Scientist: The target is a BrnT family toxin: MFFEWDEGKNQSNIRKHGIDFADVPDMFNHPMLIRRDEDVECAEERWVSLGWLKALIGVVVYTERRGEVIRIISARKATKREARYYDQIIEN

The starting nanobody, numbered sequentially like the target, is: EVQLVESGGGLVKPGGSLRLSCAASGFTISSYYMAWFRQAPGKEREFVSAIGLFDITDYADSVKGRFTISRDNAKNSLYLQMNSLRAEDTAVYYCAAAPENVDDFESPANAKYWGQGTLVTVSS

Modelled complex:
């Protein structure tokens, strides 16, 4: 499993959300709640995941590419409600 | 053109029930945090309930246990089931949509789209 992203988008994400895409790969080593992003008009399917993002619960949008490459699109801190939901489903 | 249209408001006695509907067009509600707000005469618009990512729901303390938010993505519609209504629930109820990446969608300032409102009156 390989990870890639646009560094310009990463710098914007750090400014907006305080999350560096370089920290996202570790989330894939922990349980995740995943859904398809149905509002995306694009040639590639997008996925939304809720999971451990280092020391917090985060929400990551990504696409899957040929050769098992994960392209990270955005990452943000989960809201209090989203983090509580994760705890209820995964840690119970 | 984006449009949110509320319906189902009316006059009801205390202890009664109403079901509000909000039909959305011009965008897909499954990708937004959808919310209900209300505004009583002379008061500020206040948060009632929201439904977001993974259908995670939230409620203002004043309505918790009495109101249930839901949505039907196939019909692109949002609902609010209101039970055990009280006089203090009298207000114009608004459907609202906020982008998924808003940290505090309980604030009216974070909503991108608003409906026109539907009046709920709870009176003897």
């Amino acid at each position: 499993m390989f990870f890639e992203w646009d560094e310009g988008k990463n710098q914007s994400n750090i400014r907006k959300h305080g999350i560096d895409f370089a920290d996202v790969p570790d989330m894939f080593n922990h349980p995740m709640l995943i859904r398809r992003d149905e509002d995306v008009e694009c040639a590639e399917e997008r996925w939304v995941s809720l999971g451990w993002l280092k020391a917090l619960i985060g929400v990551v949008v990504y696409t899957e590419r040929r050769g098992e490459v994960i392209r990270i699109i955005s990452a943000r801190k989960a809201t209090k409600r989203e983090a509580r939901y994760y705890d209820q489903i995964i840690e119970n | 053109e984006v449009q949110l249209v509320e319906s189902g408001g009316g006059l009801v006695k205390p202890g009664g029930s109403l079901r509000l509907s909000c039909a959305a067009s011009g965008f897909t509600i499954s990708s937004y945090y959808m919310a209900w707000f209300r505004q009583a005469p002379g008061k500020e618009r206040e948060f009632v309930s929201a439904i977001g990512l993974f259908d995670i729901t939230d409620y203002a303390d004043s309505v918790k246990g009495r109101f249930t938010i839901s949505r039907d993505n196939a019909k692109n519609s949002l609902y609010l089931q209101m039970n055990s209504l009280r006089a203090e629930d009298t207000a114009v109820y608004y459907c609202a949509a906020a982008p998924e990446n808003v940290d505090d969608f309980e604030s009216p300032a974070n909503a991108k789209y608003w409906g026109q409102g539907t009046l709920v009156t709870v009176s003897s």

Colleague: All structures and binding effects here are computed, with none tested by experiment.

Scientist: What happens with the nanobody substitutions T28A in CDR1 and N101M in CDR3?

Colleague: Predicted affinity increases greatly, and this mutant becomes the baseline. N101 only grazes the toxin's H17 and R76, whereas M101 lies against V59, V61, S74, A75 and R76 and makes a backbone hydrogen bond to H17. A28 gives up threonine's contact with target D39.

The pose also shifts: binder D103 gains a hydrogen bond to target H17, binder E100 approaches target D37, and binder F105 and E106 leave target R81. Methionine covering a largely nonpolar patch plausibly drives the gain, though the two substitutions aren't separated.

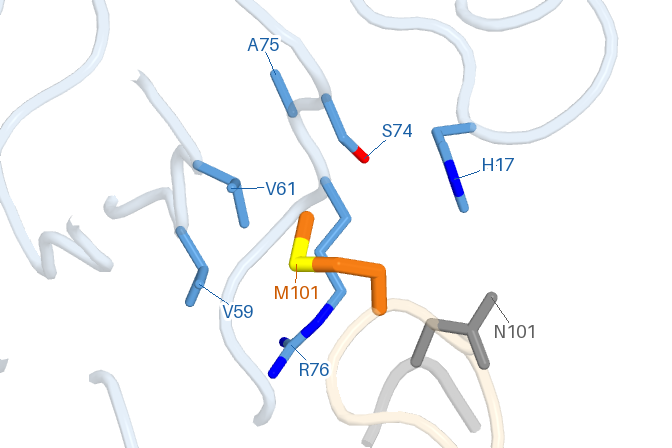
N101M, with the old side chain in gray, the new in orange, and target H17, V59, V61, S74, A75 and R76 in blue. In every panel, a dashed line is a polar contact in that particular model; a bond that most other predictions lack is treated as absent in the text.

Scientist: How about E100L and F105Y, both in CDR3?

Colleague: The calculation favors the pair, and both are carried forward. E100 has a salt bridge to the toxin's R35 but sits near the like-charged D37. Leucine removes both interactions and keeps the backbone hydrogen bond to target R76, so relief of repulsion may outweigh the lost bridge. Y105 only brushes target T79, where F105 rests on both R76 and T79. Elsewhere, binder S31 and Y33 gain hydrogen bonds to target D37 and R76 respectively, while M101 loses its bond to target H17.

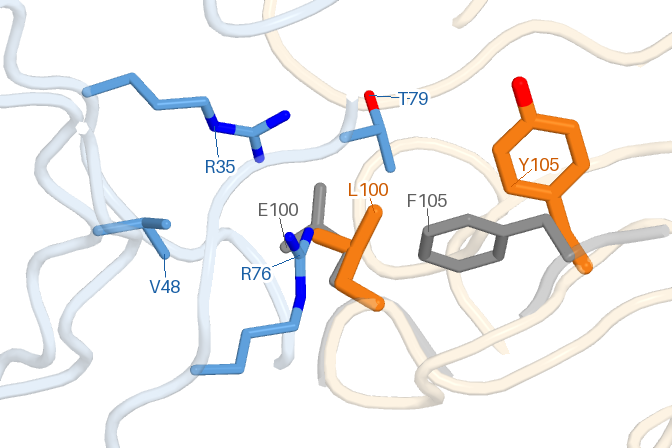
E100L and F105Y beside target R35, V48, R76 and T79.

Scientist: What about F54D and D58E in CDR2, with D103P in CDR3?

Colleague: That mutant is strongly disfavored by the calculation. It has no reliable pose, so only the old contacts offer clues. F54 nestles among the toxin's L33, I34, R35, L50 and Y85, a mostly hydrophobic surface that probably suits a small charged residue poorly. Proline also can't reproduce D103's side-chain hydrogen bonding, and E58 lengthens the partner of target R81. Any of these could contribute.

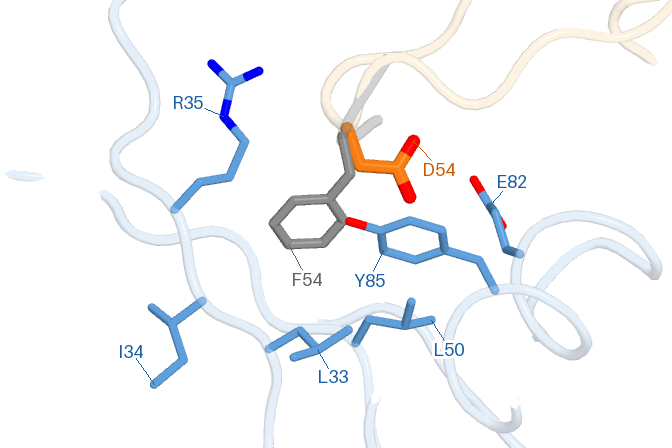
F54D laid onto the earlier design's pose, among target L33, I34, R35, L50, E82 and Y85.

Scientist: And D58W with M101Y?

Colleague: It underperforms badly in silico, again without a trustworthy pose. Tryptophan removes the charge that pairs with the toxin's R81, and tyrosine puts a rigid ring where flexible methionine fits against target V59 and V61. A shape mismatch is plausible, but remains an inference.

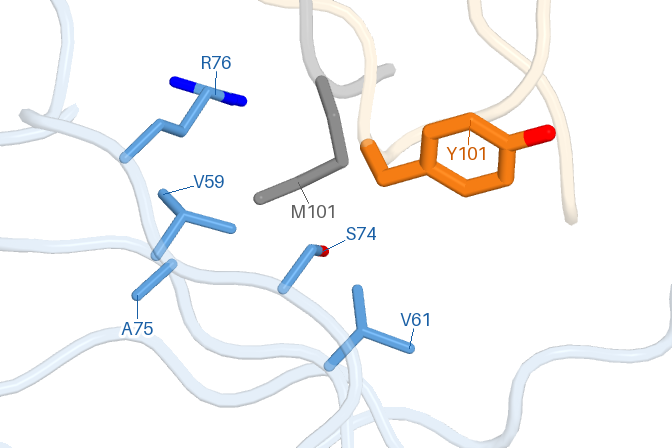
M101Y with target V59, V61, S74, A75 and R76.

Scientist: What does Y33V in CDR1 do alongside D58S?

Colleague: Predicted affinity is essentially unchanged, so the baseline stays. Valine loses tyrosine's hydrogen bonds to target R76 and E82. Serine still touches target R81, without the salt bridge. These polar links appear dispensable, perhaps because water competes well for the same groups.

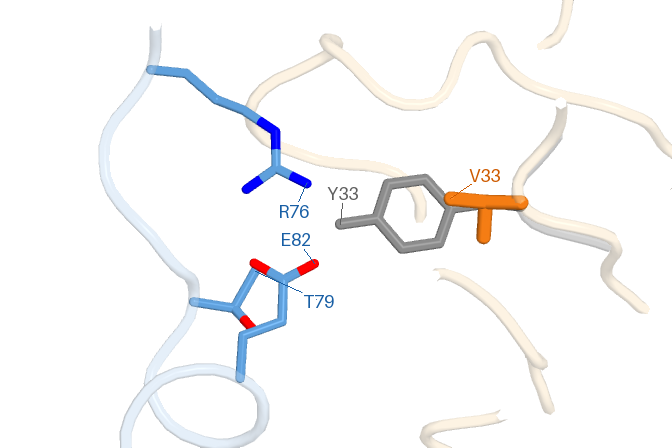
Y33V near target R76, T79 and E82.

Scientist: Suppose Y33H is paired with I56V in CDR2?

Colleague: The modelled interaction is about as strong as before, and neither is kept. H33 makes only glancing contact with the toxin's R76 and E82. V56 retains isoleucine's packing against target R81, E82 and Y85, suggesting that a slightly smaller branched side chain can do the same job.

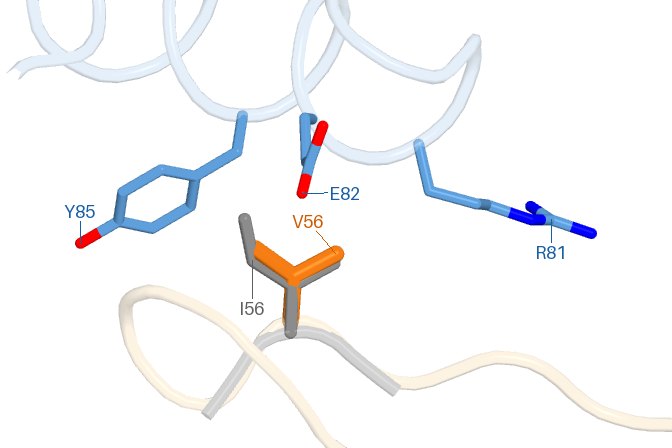
I56V against target R81, E82 and Y85.

Scientist: How do S30Y, I56F and L100V fare, one in each CDR?

Colleague: They are predicted to destabilize the complex substantially. Y30 keeps the backbone bond to target R35 but trades serine's hydrogen bond to E38 for packing. F56 touches target R81 and Y85 but loses E82, and V100 keeps its backbone bond to R76. Although new backbone bonds form elsewhere, binder L53 leaves target V48 and binder M101 leaves target V59. The combination may unseat those hydrophobic contacts.

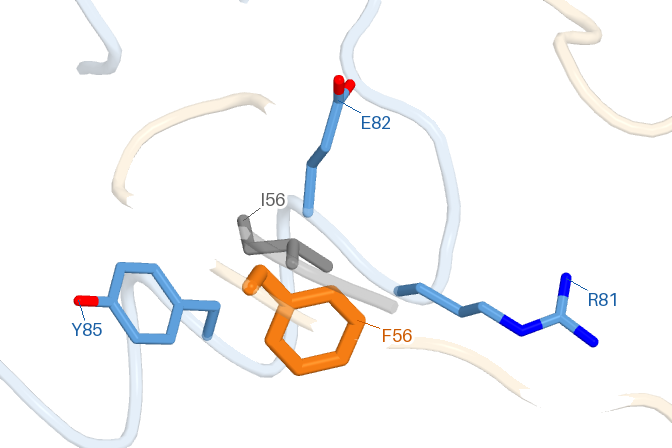
I56F alongside target R81, E82 and Y85.

Scientist: What comes of Y33E, I56E and M101T?

Colleague: Predicted affinity decreases sharply, and no dependable pose emerges. Both glutamates replace residues that contact the toxin's E82, so charge repulsion is a reasonable suspicion. Threonine is also probably too short to cover methionine's patch. Their shares of the loss can't be separated.

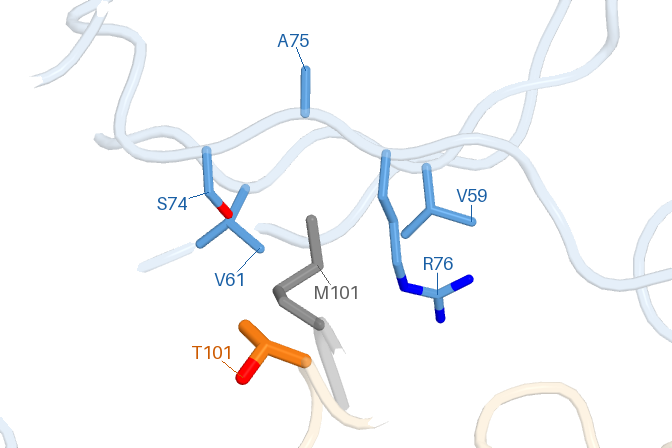
M101T shown with target V59, V61, S74, A75 and R76.

Scientist: And D103E with S107D, in CDR3?

Colleague: The calculation shows no real preference, and the baseline holds. D103's hydrogen bond to target H17 gives way to a faint touch on K16 and H17, apparently at little cost. Binder position 107 has no consistent contact as either residue.

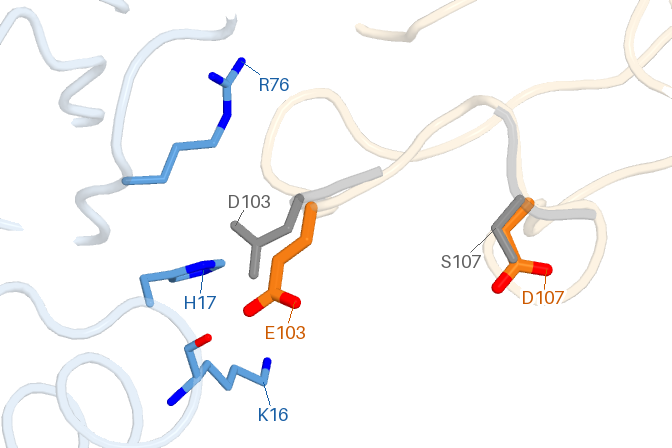
D103E and S107D with target K16, H17 and R76.

Scientist: What about L53Y in CDR2, together with L100D and M101V?

Colleague: The modelled interaction gets much weaker. Y53 keeps the toxin's R35 and V48 but loses V59. D100 puts a negative charge back beside target D37 and loses the backbone bond to R76. V101 makes such a bond instead, but has none of methionine's packing, and binder D103 lets go of target H17. Lost nonpolar contact and renewed repulsion could both matter.

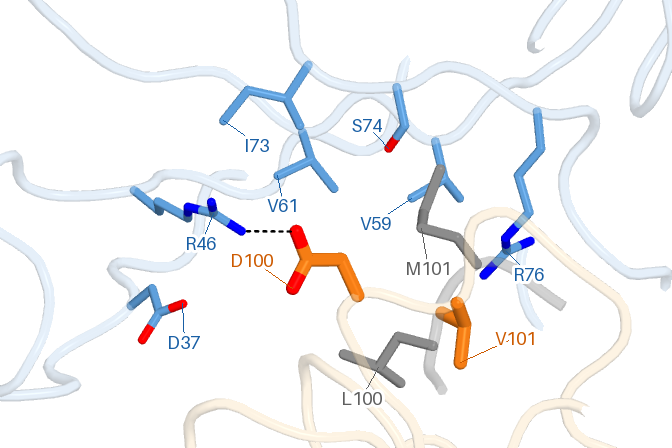
M101V and L100D amid target residues including D37, V59, V61, S74 and R76.

Scientist: How does the mutant with S31T in CDR1 and F54Y compare?

Colleague: It underperforms by a wide margin in silico. S31 hydrogen bonds to target D37 and the backbone of D39, whereas T31 merely rests against E38. Y54 gains a hydrogen bond to the backbone of target L33 and keeps most of the ring's contacts, but loses I34. Each substitution adds just a methyl or hydroxyl group, so at least one site seems to demand a precise fit.

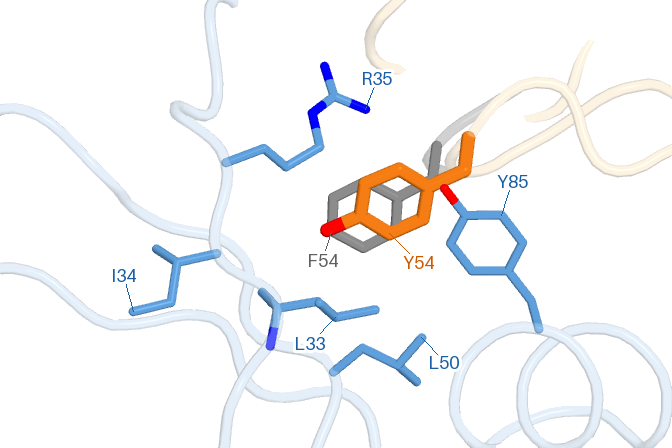
F54Y among target L33, I34, R35, L50 and Y85.

Scientist: What if S30Y is combined with Y33F and D58S?

Colleague: Predicted affinity stays about level, and none is adopted. Y30 leans on target R35 and keeps the backbone bond there, losing the bond to E38. F33 drops the hydrogen bonds to target R76 and E82, and S58 drops the salt bridge to R81. Since S30Y is tolerated here, its earlier companions, I56F and L100V, look likelier causes of that mutant's loss.

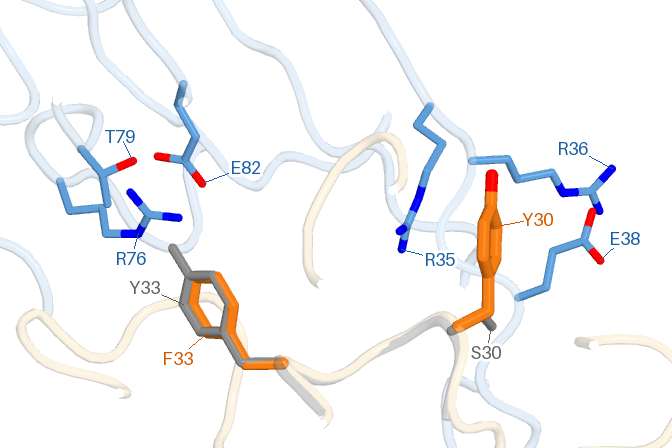
S30Y and Y33F with target R35, R36, E38, R76, T79 and E82.

Scientist: And the CDR3 neighbors V102Y and D103H?

Colleague: They are disfavored by the calculation. Residue 102 only skims the toxin's R76 either way. H103 abandons the hydrogen bond to target H17 and settles against R76 and T79. That bond also disappears harmlessly in the mutant with D103E and S107D, so its loss is an incomplete explanation. The missing negative charge or the added bulk may matter.

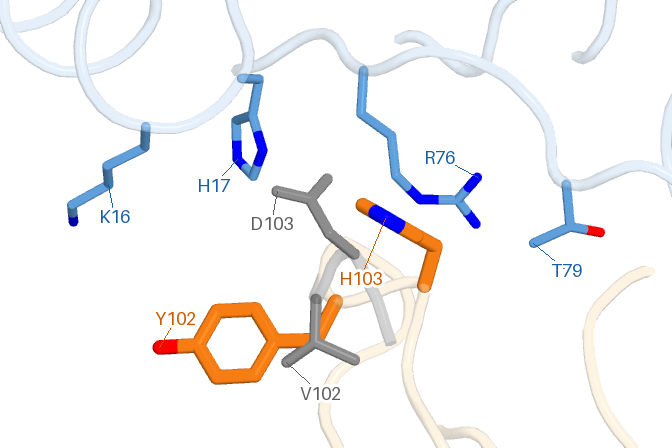
D103H and V102Y near target K16, H17, R76 and T79.

Scientist: What do L100Y, M101D and A111M do in that loop?

Colleague: Predicted affinity falls steeply. Y100 adds a hydrogen bond to target R35 and retains the backbone bond to R76, while residue 111 makes no lasting contact before or after. D101 forms a backbone bond to target H17 but forfeits all of methionine's packing. Extra hydrogen bonds seem unable to make up for uncovering that patch.

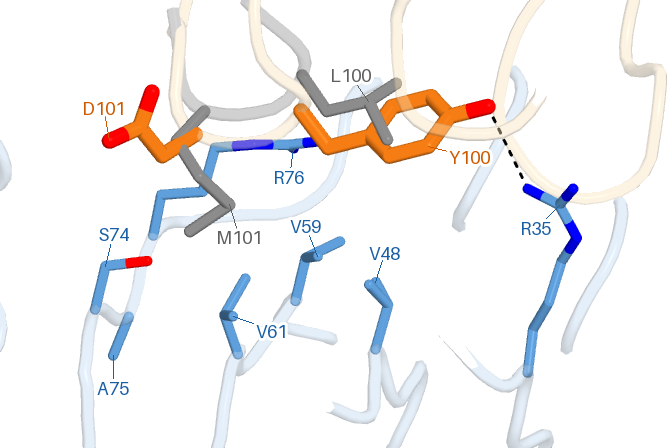
M101D and L100Y with target R35, V48, V59, V61, S74, A75 and R76.

Scientist: How about T57W in CDR2 with M101F?

Colleague: The pair is predicted to destabilize the complex greatly. Residue 57 hardly reaches target R81 in either form. F101 loses methionine's contacts, only grazing target H17 and R76. This suggests that hydrophobicity alone is insufficient at 101, and that a slender, flexible chain reaches where a ring doesn't.

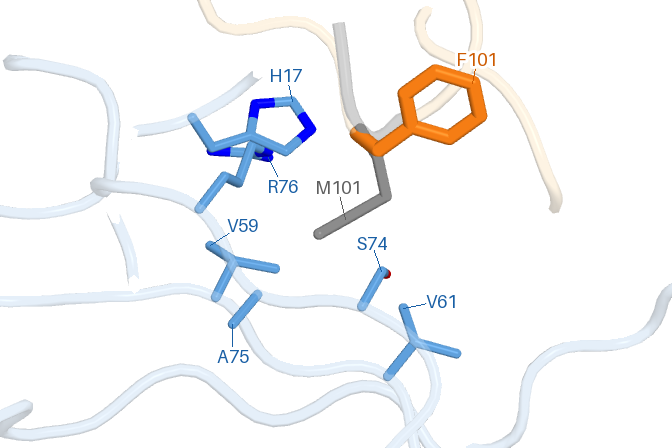
M101F beside target H17, V59, V61, S74, A75 and R76.

Scientist: What is the result for Y33F, D103E and A111Y?

Colleague: This mutant outperforms the baseline in silico and replaces it. E103 keeps a hydrogen bond to the toxin's H17 and also packs against it, while binder Y105 settles onto target T79. F33 sheds the hydrogen bonds to target R76 and E82, and Y111, like alanine, has no stable contact. Y33F and D103E each appear in earlier neutral mutants, so the gain may depend on the combination or on an indirect effect of Y111. The contacts don't settle which.

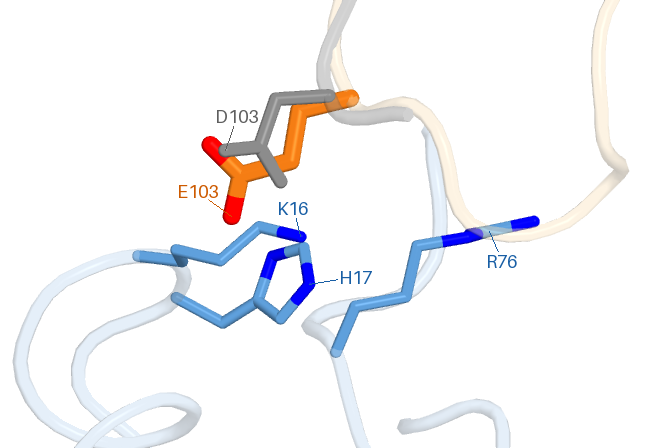
D103E next to target K16, H17 and R76.

Scientist: From there, what happens with M101D and Y111M?

Colleague: The modelled interaction gets weaker. D101 gains a salt bridge to target K16 and a backbone bond to H17, but again surrenders the patch around V59 and V61. Binder F33 and E103 pick up contacts with target R76 and the K77 backbone respectively, and residue 111 still has no steady partner. The new contacts apparently fall short of replacing methionine's, though losing Y111 could also contribute.

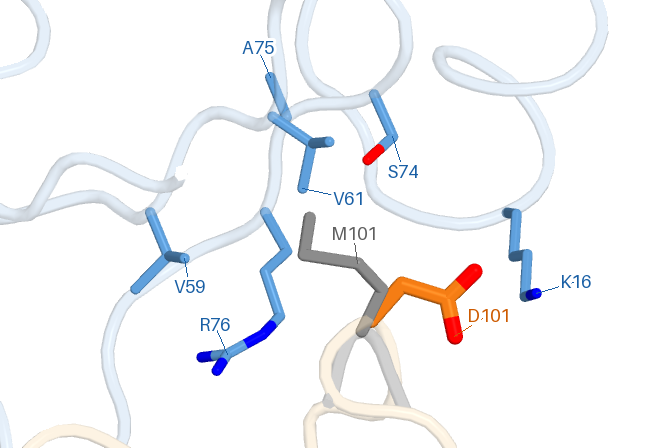
M101D with target K16, V59, V61, S74, A75 and R76.

Scientist: And A28T, V102T and S107D?

Colleague: Predicted affinity scarcely moves, so they aren't retained. T28 rests on target E38, where alanine only brushes E38 and D39. Residue 102 remains at the fringe of target R76, and 107 still lacks a regular contact. All three positions look peripheral.

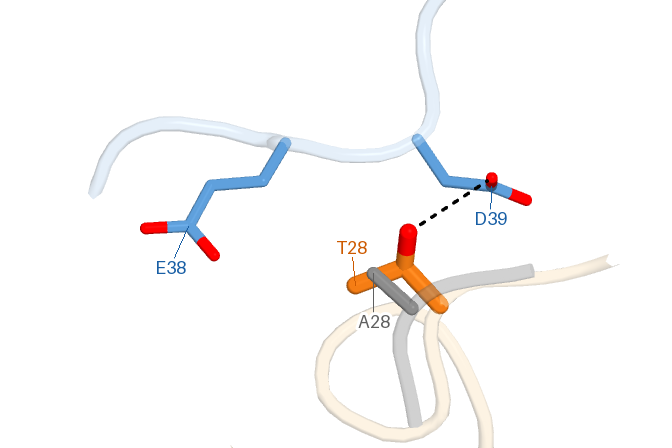
A28T beside target E38 and D39.

Scientist: Which design comes out best overall?

Colleague: The one carrying T28A, Y33F, E100L, N101M, D103E, F105Y and A111Y. The calculation strongly favors it over the start and models its interface with confidence. Its sequence is: EVQLVESGGGLVKPGGSLRLSCAASGFAISSYFMAWFRQAPGKEREFVSAIGLFDITDYADSVKGRFTISRDNAKNSLYLQMNSLRAEDTAVYYCAAAPLMVEDYESPANYKYWGQGTLVTVSS

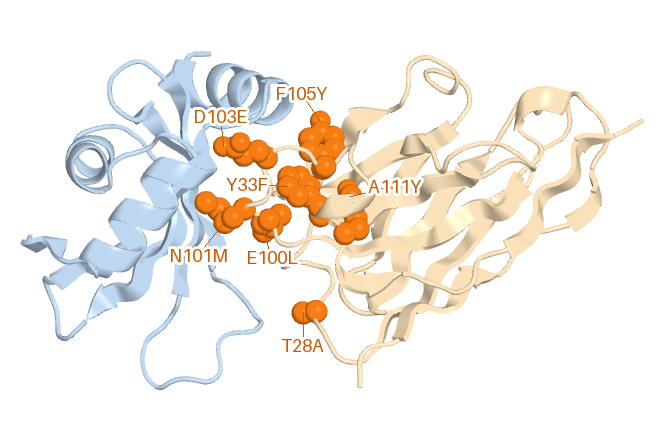
The whole final complex, with the target pale blue, the binder pale orange and side chains that differ from the start as orange spheres.

Scientist: So what does this target want from a binder?

Colleague: The predictions favor two well-fitted hydrophobic anchors, although every mutant changes several residues, so individual roles are inferred. One is methionine at binder position 101, against the toxin's V59, V61 and S74 to R76. The other is in CDR2: phenylalanine at 54 on target L33, I34, R35, L50 and Y85, flanked by leucine at 53 and isoleucine or valine at 56.

Around them, the predictions favor serine at 31 for bonding to target D37, uncharged leucine at 100 with its backbone bound to target R76, and an acidic residue at 103 near target H17. The hydrogen bonds from binder position 33 and the salt bridge from 58 appear optional, and 28 and 107 tolerate the changes tried.

The models argue against rings, short side chains or charge at 101, acids facing target D37 or E82, and added bulk or polarity in the CDR2 anchor. Above all, they disfavor trading that nonpolar packing for extra hydrogen bonds or a salt bridge.